Interviewer: Which surface of the target does this binder cover?

Designer: Mostly the strands of a SEA domain-containing protein from Sauria, along with neighboring loops. The 68-residue minibinder meets them chiefly through its third and fourth helices.

Interviewer: The target sequence is: MIEQFTVNFTITNLQYSTALGTPGSNTFNATEKNLAHLLNPIFRESSIGPAYLECKVMAYRPVRDRGNTGVDAACTYRNDSTRPPFDRVRVYHEVHNRTNGVTQLGPYTLDEGSLYINGYNEAPALPSEYMS

The starting binder is: EFDEREYARRFRARFGEEDYREFARHFLGRPNGRYQFENFVDRAERGEYDREAFRRFFYAMLDLLRRR

Folding the sequences together gives this model.
């Protein structure tokens, strides 16, 4: 059975544009291809590598007045009774290590606190009631 | 410890009852569904999603599951 997990992060050296945010545009597709090329080896070499299939970008979002780009991806794996359950904490740390502490993904610079794997981040999340 | 009732209340407050029912029906029974639910609520409360962006991402995930 195919299951999915989510990956969220912010790229600080990719400016958001309407083209980037438009599914099917050349910019959307080219950036997705670049990100998949960078993410696939990370997951294939991780603890989920034997089950891992691929990542697809679901959305890009403007961050900090469009100067940064938030990336929301869904990645798939084969789930069967012969494999351990998906361990989001372990996978988070594997990605953390492969991105130099959530600072770099290939040519992309990342926001250090922005990585979530299935909603997990090692840093304390802001309380959901927080804000003015 | 996960408090589904609290997250359900917070989700409904942001996205309404209909979106909650659709999300719960399709995701909360899957292996990663509760984590993804909590993630959406937490991120929305941080201002990272407006309603349109959430719905776009939600329907894309639904479509991926329905194909499989």
């Amino acid at each position: 059975m195919i299951e999915q997990f989510t990956v969220n992060f912010t790229i600080t050296n990719l400016q958001y544009s309407t083209a980037l945010g438009t599914p099917g545009s050349n910019t959307f597709n080219a950036t997705e291809k670049n990100l998949a090329h960078l993410l696939n080896p990370i997951f294939r070499e991780s603890s989920i590598g034997p089950a891992y299939l691929e990542c697809k970008v679901m959305a890009y979002r403007p961050v900090r007045d469009r100067g940064n780009t938030g990336v929301d991806a869904a990645c798939t794996y084969r789930n069967d009774s012969t494999r351990p359950p998906f361990d989001r904490v372990r996978v988070y740390h594997e990605v953390h290590n492969r991105t130099n502490g959530v600072t770099q993904l290939g040519p992309y610079t990342l926001d250090e606190g922005s990585l979530y794997i299935n909603g997990y981040n090692e840093a304390p999340a802001l309380p959901s009631e927080y804000m003015s | 410890e996960f408090d589904e009732r609290e997250y359900a209340r917070r989700f409904r407050a942001r996205f309404g009852e209909e979106d909650y029912r659709e999300f719960a029906r399709h995701f909360l029974g899957r292996p990663n569904g509760r984590y993804q639910f909590e993630n959406f609520v937490d991120r929305a409360e941080r201002g990272e999603y407006d309603r349109e962006a959430f719905r776009r991402f939600f329907y894309a995930m639904l479509d991926l599951l329905r194909r499989r």

What kind of evidence do we have?

Designer: Every structure and outcome is computed, and none is confirmed by experiment. Each round mutates the running best, initially the starting binder.

Interviewer: What comes of the loop mutations P31H and Y49Q?

Designer: They are predicted to be very harmful. Originally, Pro31 rests against target Glu3, while Tyr49 lies against target Arg61 and hydrogen-bonds to Asp72. The variant cannot be placed reliably, perhaps because it loses proline's rigidity, tyrosine's broad ring, or both.

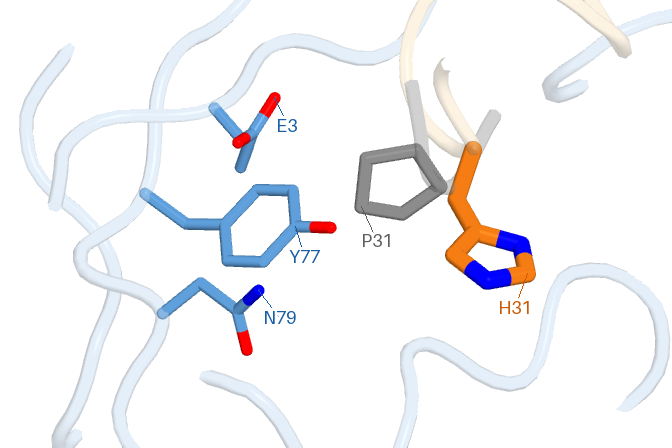
P31H overlaid on the earlier pose, with the old side chain gray, the new one orange, and target Glu3, Tyr77 and Asn79 blue. Here and below, any dashes link polar atoms that lie close in one sampled model; some don't hold up in repeat predictions, and the text doesn't count them.

Interviewer: And R10G in helix 1, with E45Y in helix 3?

Designer: Predicted binding is weaker. Both original residues hydrogen-bond to target Ser128. Gly10 makes no lasting contact, and Tyr45 lies against target Ala125, Leu126 and Pro127 instead. That packing apparently cannot offset the lost bonds or glycine's tendency to loosen helices.

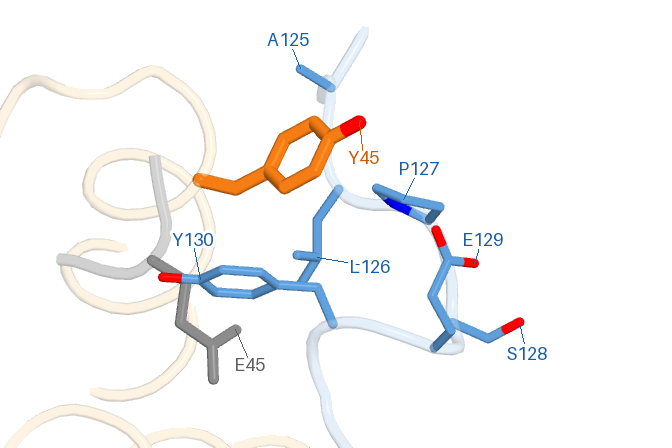
E45Y beside target Ala125, Leu126, Pro127 and Ser128.

Interviewer: How about A60T and L65R in helix 4?

Designer: This is expected to be a weaker binder. Thr60 gains contact with target Met58, but Arg65 only grazes target Gln4, where leucine sat snugly. Losing that fit may be the cost.

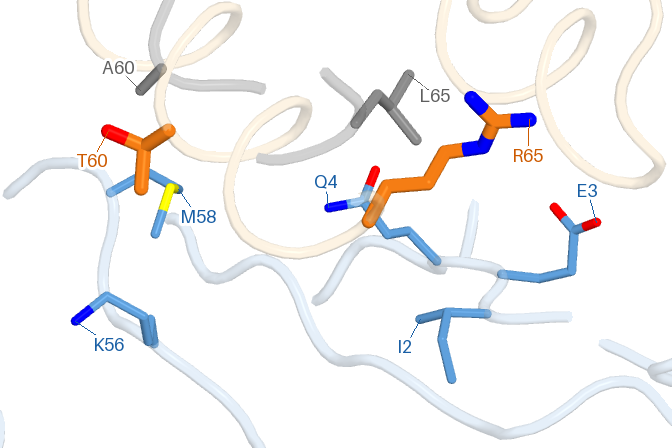
L65R and A60T near target Ile2, Glu3, Gln4 and Met58.

Interviewer: What about F2W in helix 1 and M61K in helix 4?

Designer: Predicted binding is far weaker, with no dependable pose. Phe2 has no steady target contact, whereas Met61 covers target Gln4 and Thr6, so burying a lysine charge there is the likelier problem.

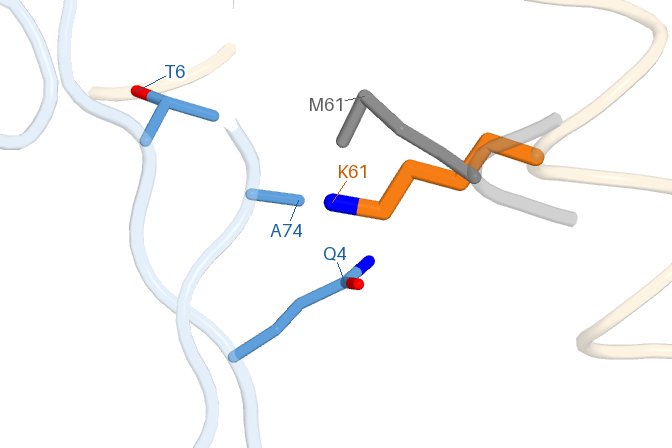
M61K overlaid on the earlier pose, near target Gln4, Thr6 and Ala74.

Interviewer: Suppose we combine R30I in a loop with F57W in helix 4?

Designer: The pair is predicted to be very harmful, leaving the pose uncertain. Isoleucine cannot keep Arg30's salt bridge to target Glu3, and tryptophan may be too bulky where Phe57 meets target Met58 and Asp72.

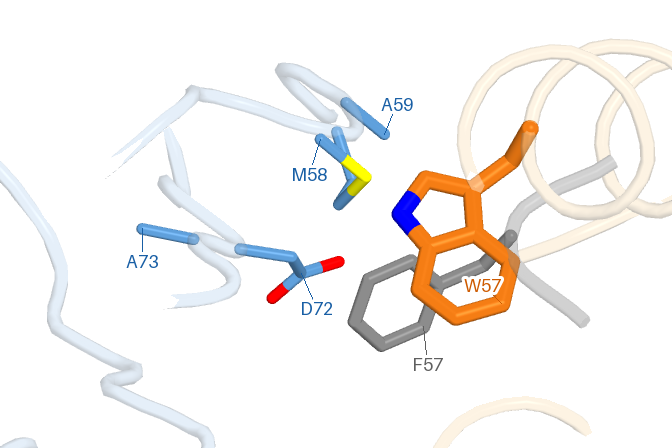
F57W near target Met58, Ala59 and Asp72.

Interviewer: And R43F in helix 3, with F57L?

Designer: Together they are predicted to be harmless, but bring no gain and are not kept. Phe43 retains contact with target Asn8, reaches Tyr116 and removes a positive charge near target Arg61. Leu57 still meets target Met58 and Asp72, suggesting that an aromatic ring is dispensable there.

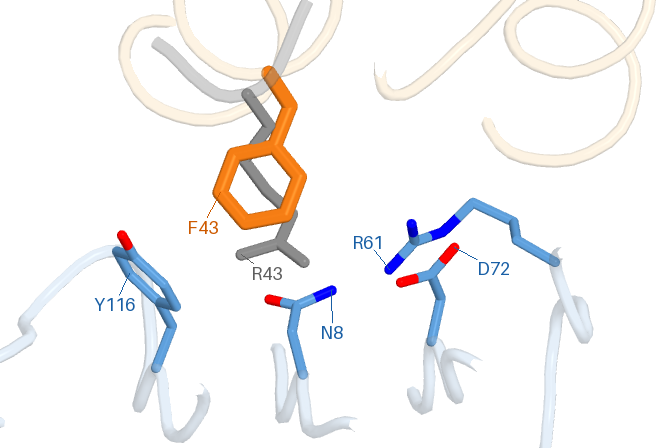
R43F among target Asn8, Arg61 and Tyr116.

Interviewer: How do R10Y and R43Y fare?

Designer: Predicted binding is much weaker. The arginines contacted target Ser128 and Asn8, respectively, and the variant has no trustworthy pose. Since a similar ring at 43 was tolerated alongside F57L, the contacts offer no clear explanation.

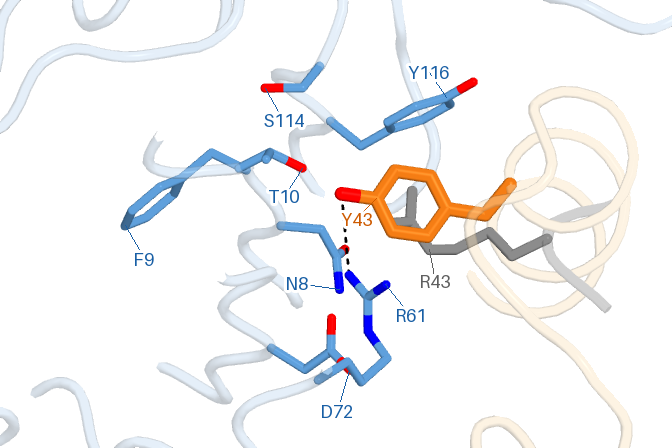
R43Y near target Asn8, Arg61, Asp72 and Tyr116.

Interviewer: What do R10S and L65G do?

Designer: They are predicted to be very harmful. Ser10 loses the hydrogen bond to target Ser128, and Gly65 hardly reaches target Gln4. Besides removing a packing side chain, glycine may destabilize helix 4.

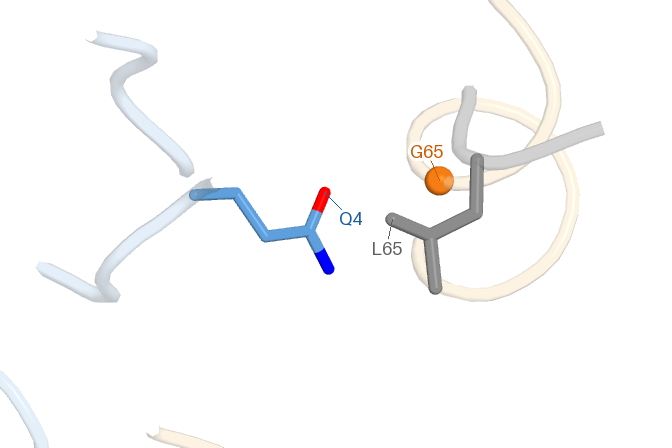
L65G beside target Gln4.

Interviewer: And P31I with N32D, where the loop enters helix 3?

Designer: This is expected to be a far weaker binder. Asn32 hydrogen-bonds to the target's Gln4 backbone, Tyr77 and Asn118. Neither replacement holds a contact, the pose shifts, and binder Gln36 and Asn39 lose hydrogen bonds too. Aspartate lacks asparagine's side-chain donor, which may unravel this network.

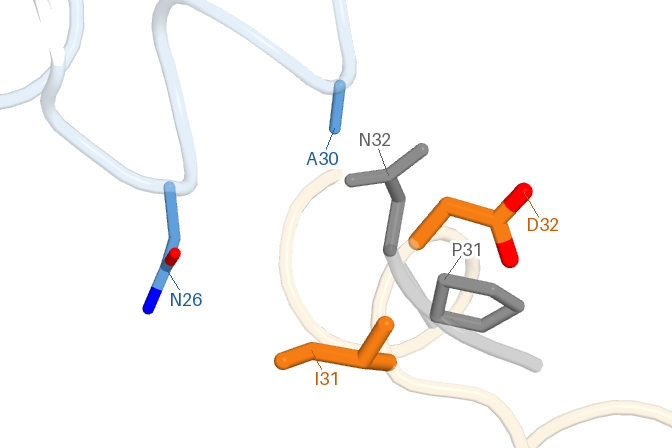
N32D and P31I near target Asn26 and Ala30, with the old binder overlaid on the new pose.

Interviewer: What about E48P in a loop and L64M in helix 4?

Designer: Predicted binding is far weaker. Met64 keeps leucine's contacts with target Ala74 and Thr76 and adds Glu54 and Lys56. However, Pro48 forfeits the salt bridge to target Arg61, and binder Asn39 loses its contacts, possibly because proline distorts the loop.

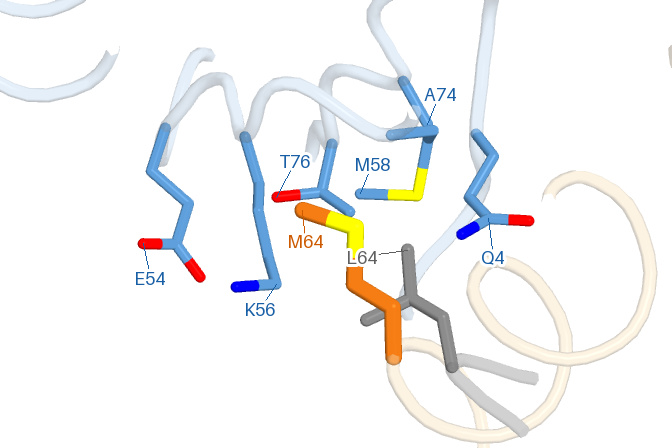
L64M among target Glu54, Lys56, Ala74 and Thr76.

Interviewer: How about F27L in helix 2 and N39Q in helix 3?

Designer: Predicted binding is far stronger, and this becomes the running best. Position 27 only brushes target Gln4 either way. Gln39 hydrogen-bonds to target Thr6 instead of Asn8, while binder Asn32 gains contact with target Phe86. Glutamine's longer reach may help, though neither mutation is tested alone. Binder Glu48 loses its salt bridge here too, so that bridge seems dispensable.

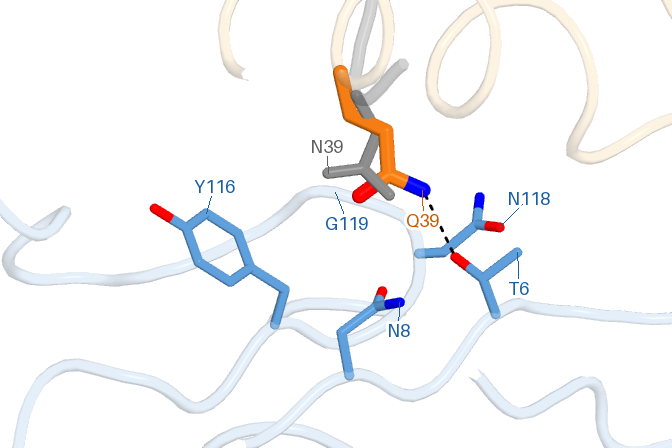
N39Q near target Thr6, Asn8 and Gly119.

Interviewer: From there, what do Q39D and F57L do?

Designer: They are predicted to be very harmful, and no reliable pose emerges. Phe57 now touches target Thr6, Asn8, Met58 and Asp72, but leucine was tolerated earlier. Suspicion therefore falls on the short, charged Asp39, which may miss glutamine's bond to target Thr6.

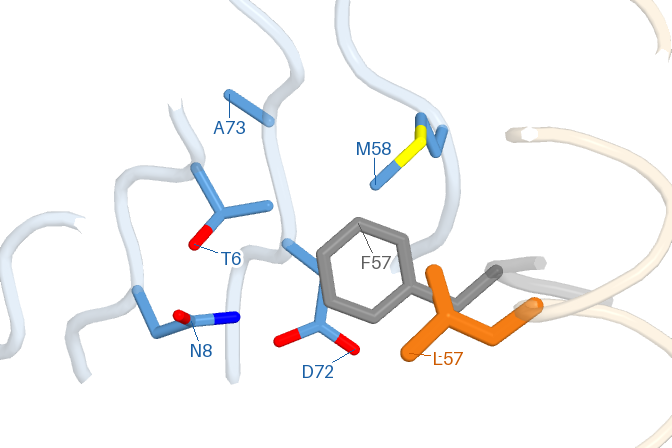
F57L near target Thr6, Asn8, Met58 and Asp72.

Interviewer: And Q36I with R46N, both in helix 3?

Designer: The result is expected to be a much weaker binder. Ile36 still touches target Thr6 but cannot make glutamine's hydrogen bonds to target Gln4 and Asn118. Asn46 drops arginine's bonds to target Tyr116 and Ser128. Either loss could matter.

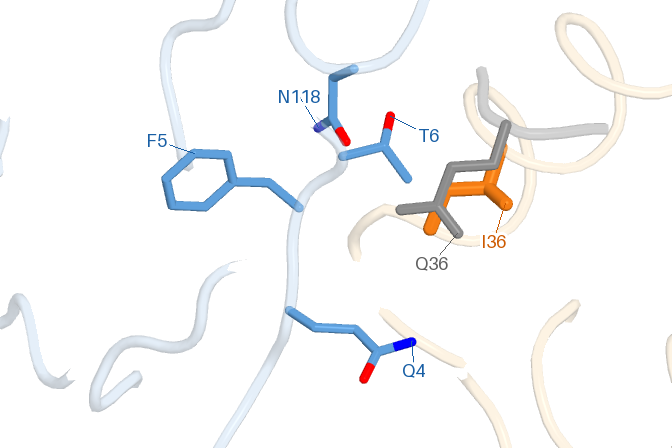
Q36I beside target Gln4, Thr6 and Asn118.

Interviewer: What follows from R46K, with A53F in helix 4?

Designer: Predicted binding is far weaker. Lys46 keeps a backbone bond to target Ser128 but loses the bond to Tyr116. Phe53 adds target Ala59 to alanine's contact with Arg61. Lysine may substitute poorly, or the new ring may nudge the helices out of place.

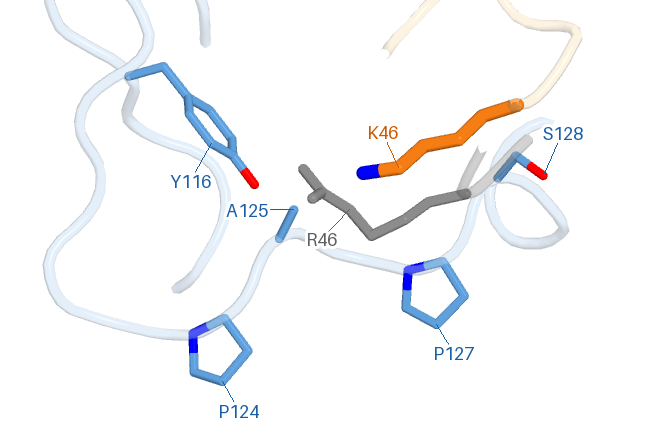
R46K near target Tyr116, Pro127 and Ser128.

Interviewer: How do R30S and N32S turn out?

Designer: They are predicted to be very harmful. Ser30 gives up the salt bridge to target Glu3 and the bond to Ile2's backbone. Ser32 still bonds to target Gln4 and Asn118 but misses Tyr77 and Phe86. Serine seems too short to do either job fully.

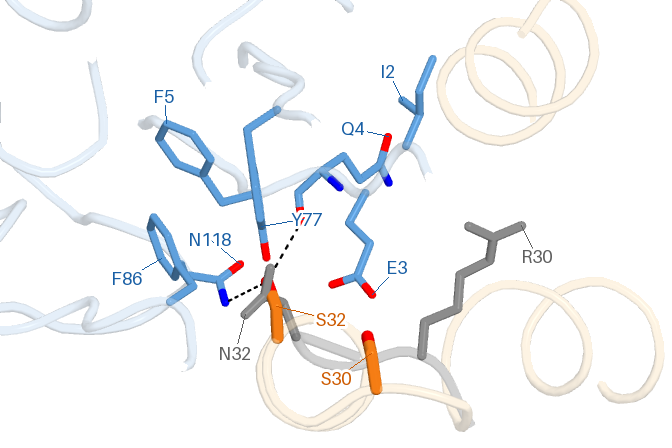
N32S and R30S among target Glu3, Gln4, Tyr77, Phe86 and Asn118.

Interviewer: And Q36E with L65V?

Designer: Predicted binding is much weaker, which the contacts do not readily explain. Glu36 trades a hydrogen bond to target Gln4 for bonds to Thr6, and Val65 still touches target Gln4. Burying a charge could be costly, as could valine's poor fit in helices.

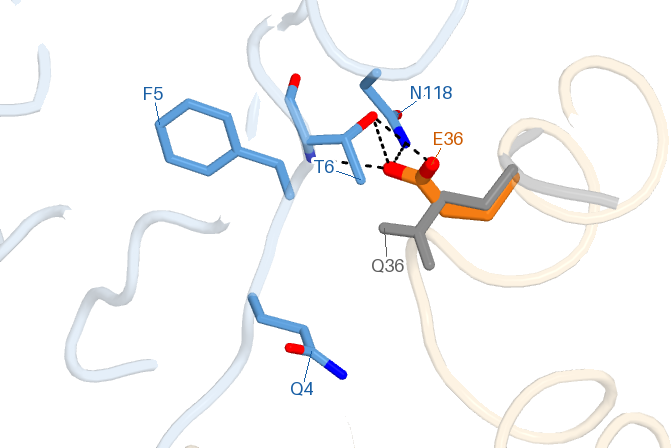
Q36E beside target Gln4, Thr6 and Asn118.

Interviewer: What about E45D and F57I?

Designer: The pair is predicted to be helpful and joins the running best. Position 45 has no steady target contact before or after. Ile57 keeps target Met58 and Asp72, adds Ala59 and leaves Thr6 and Asn8, while binder Gln39 gains a bond to target Asn8. The smaller side chain may make room for that bond, though Asp45 could also contribute.

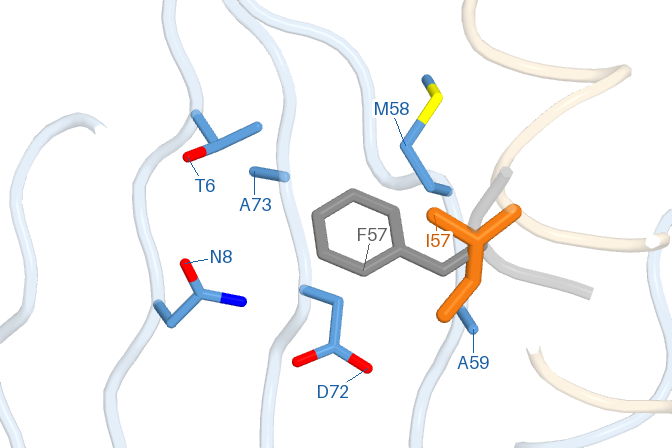
F57I among target Asn8, Met58, Ala59 and Asp72.

Interviewer: What comes of the loop mutations G47Y and R68E?

Designer: This is expected to be a far weaker binder, without a reliable pose. Arg68 rests on target Ile2 and pairs with Glu54, so reversing its charge probably brings repulsion. Gly47 has no lasting contact but may allow a turn that tyrosine resists.

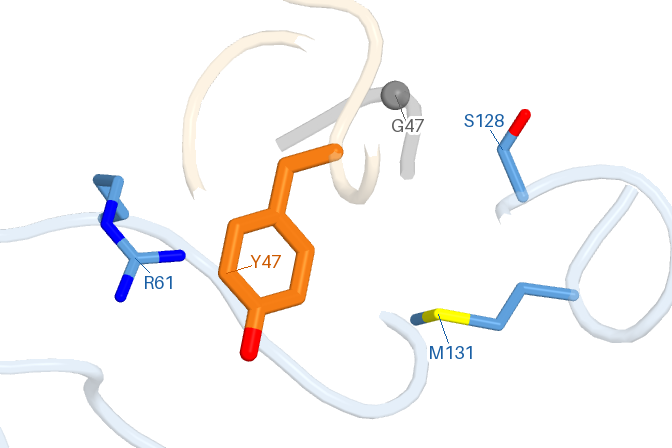
G47Y overlaid on the earlier pose, near target Arg61, Ser128 and Met131.

Interviewer: And Q36L with A60G?

Designer: They are predicted to be very harmful. Leu36 loses the hydrogen bonds to target Gln4 and Asn118, Gly60 scarcely reaches target Met58, and binder Gln39 loses its bond to target Asn8. This again suggests that position 36 needs an amide.

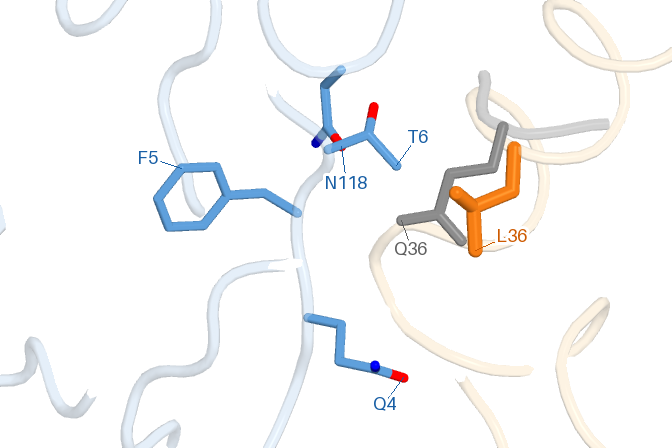
Q36L near target Gln4, Thr6 and Asn118.

Interviewer: Which design is best overall?

Designer: The one carrying F27L, N39Q, E45D and F57I, whose predicted binding is far stronger than the starting binder's. Its sequence is: EFDEREYARRFRARFGEEDYREFARHLLGRPNGRYQFEQFVDRADRGEYDREAFRRIFYAMLDLLRRR

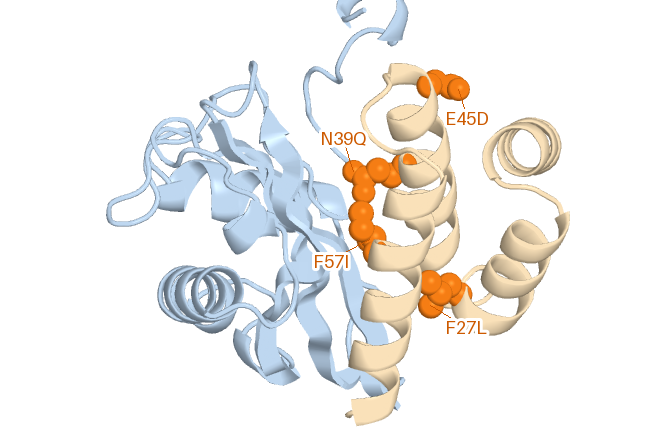
The final complex, with the target pale blue, the binder pale orange and the side chains changed from the start as orange spheres.

Interviewer: So what does this target want from a binder?

Designer: The predictions favor neutral amides along helix 3: Asn32 and Gln36 bonding to the target's Gln4 backbone and Asn118, and Gln39 reaching target Thr6 and Asn8. On helix 4 they favor medium-sized hydrophobic side chains, with Ile57, Met61, Leu64 and Leu65 covering the strands around target Met58, Ala74 and Gln4. At the edges, Arg30 and Arg68 pair with target Glu3 and Glu54, and Tyr49 bonds to target Asp72.

Because the mutations come in pairs, these individual preferences are inferences. Still, the predictions argue against replacing those amides with acids or hydrophobic groups, putting charge or glycine on helix 4's contact face, or removing those two arginines. Added packing alone does not reliably bring stronger predicted binding.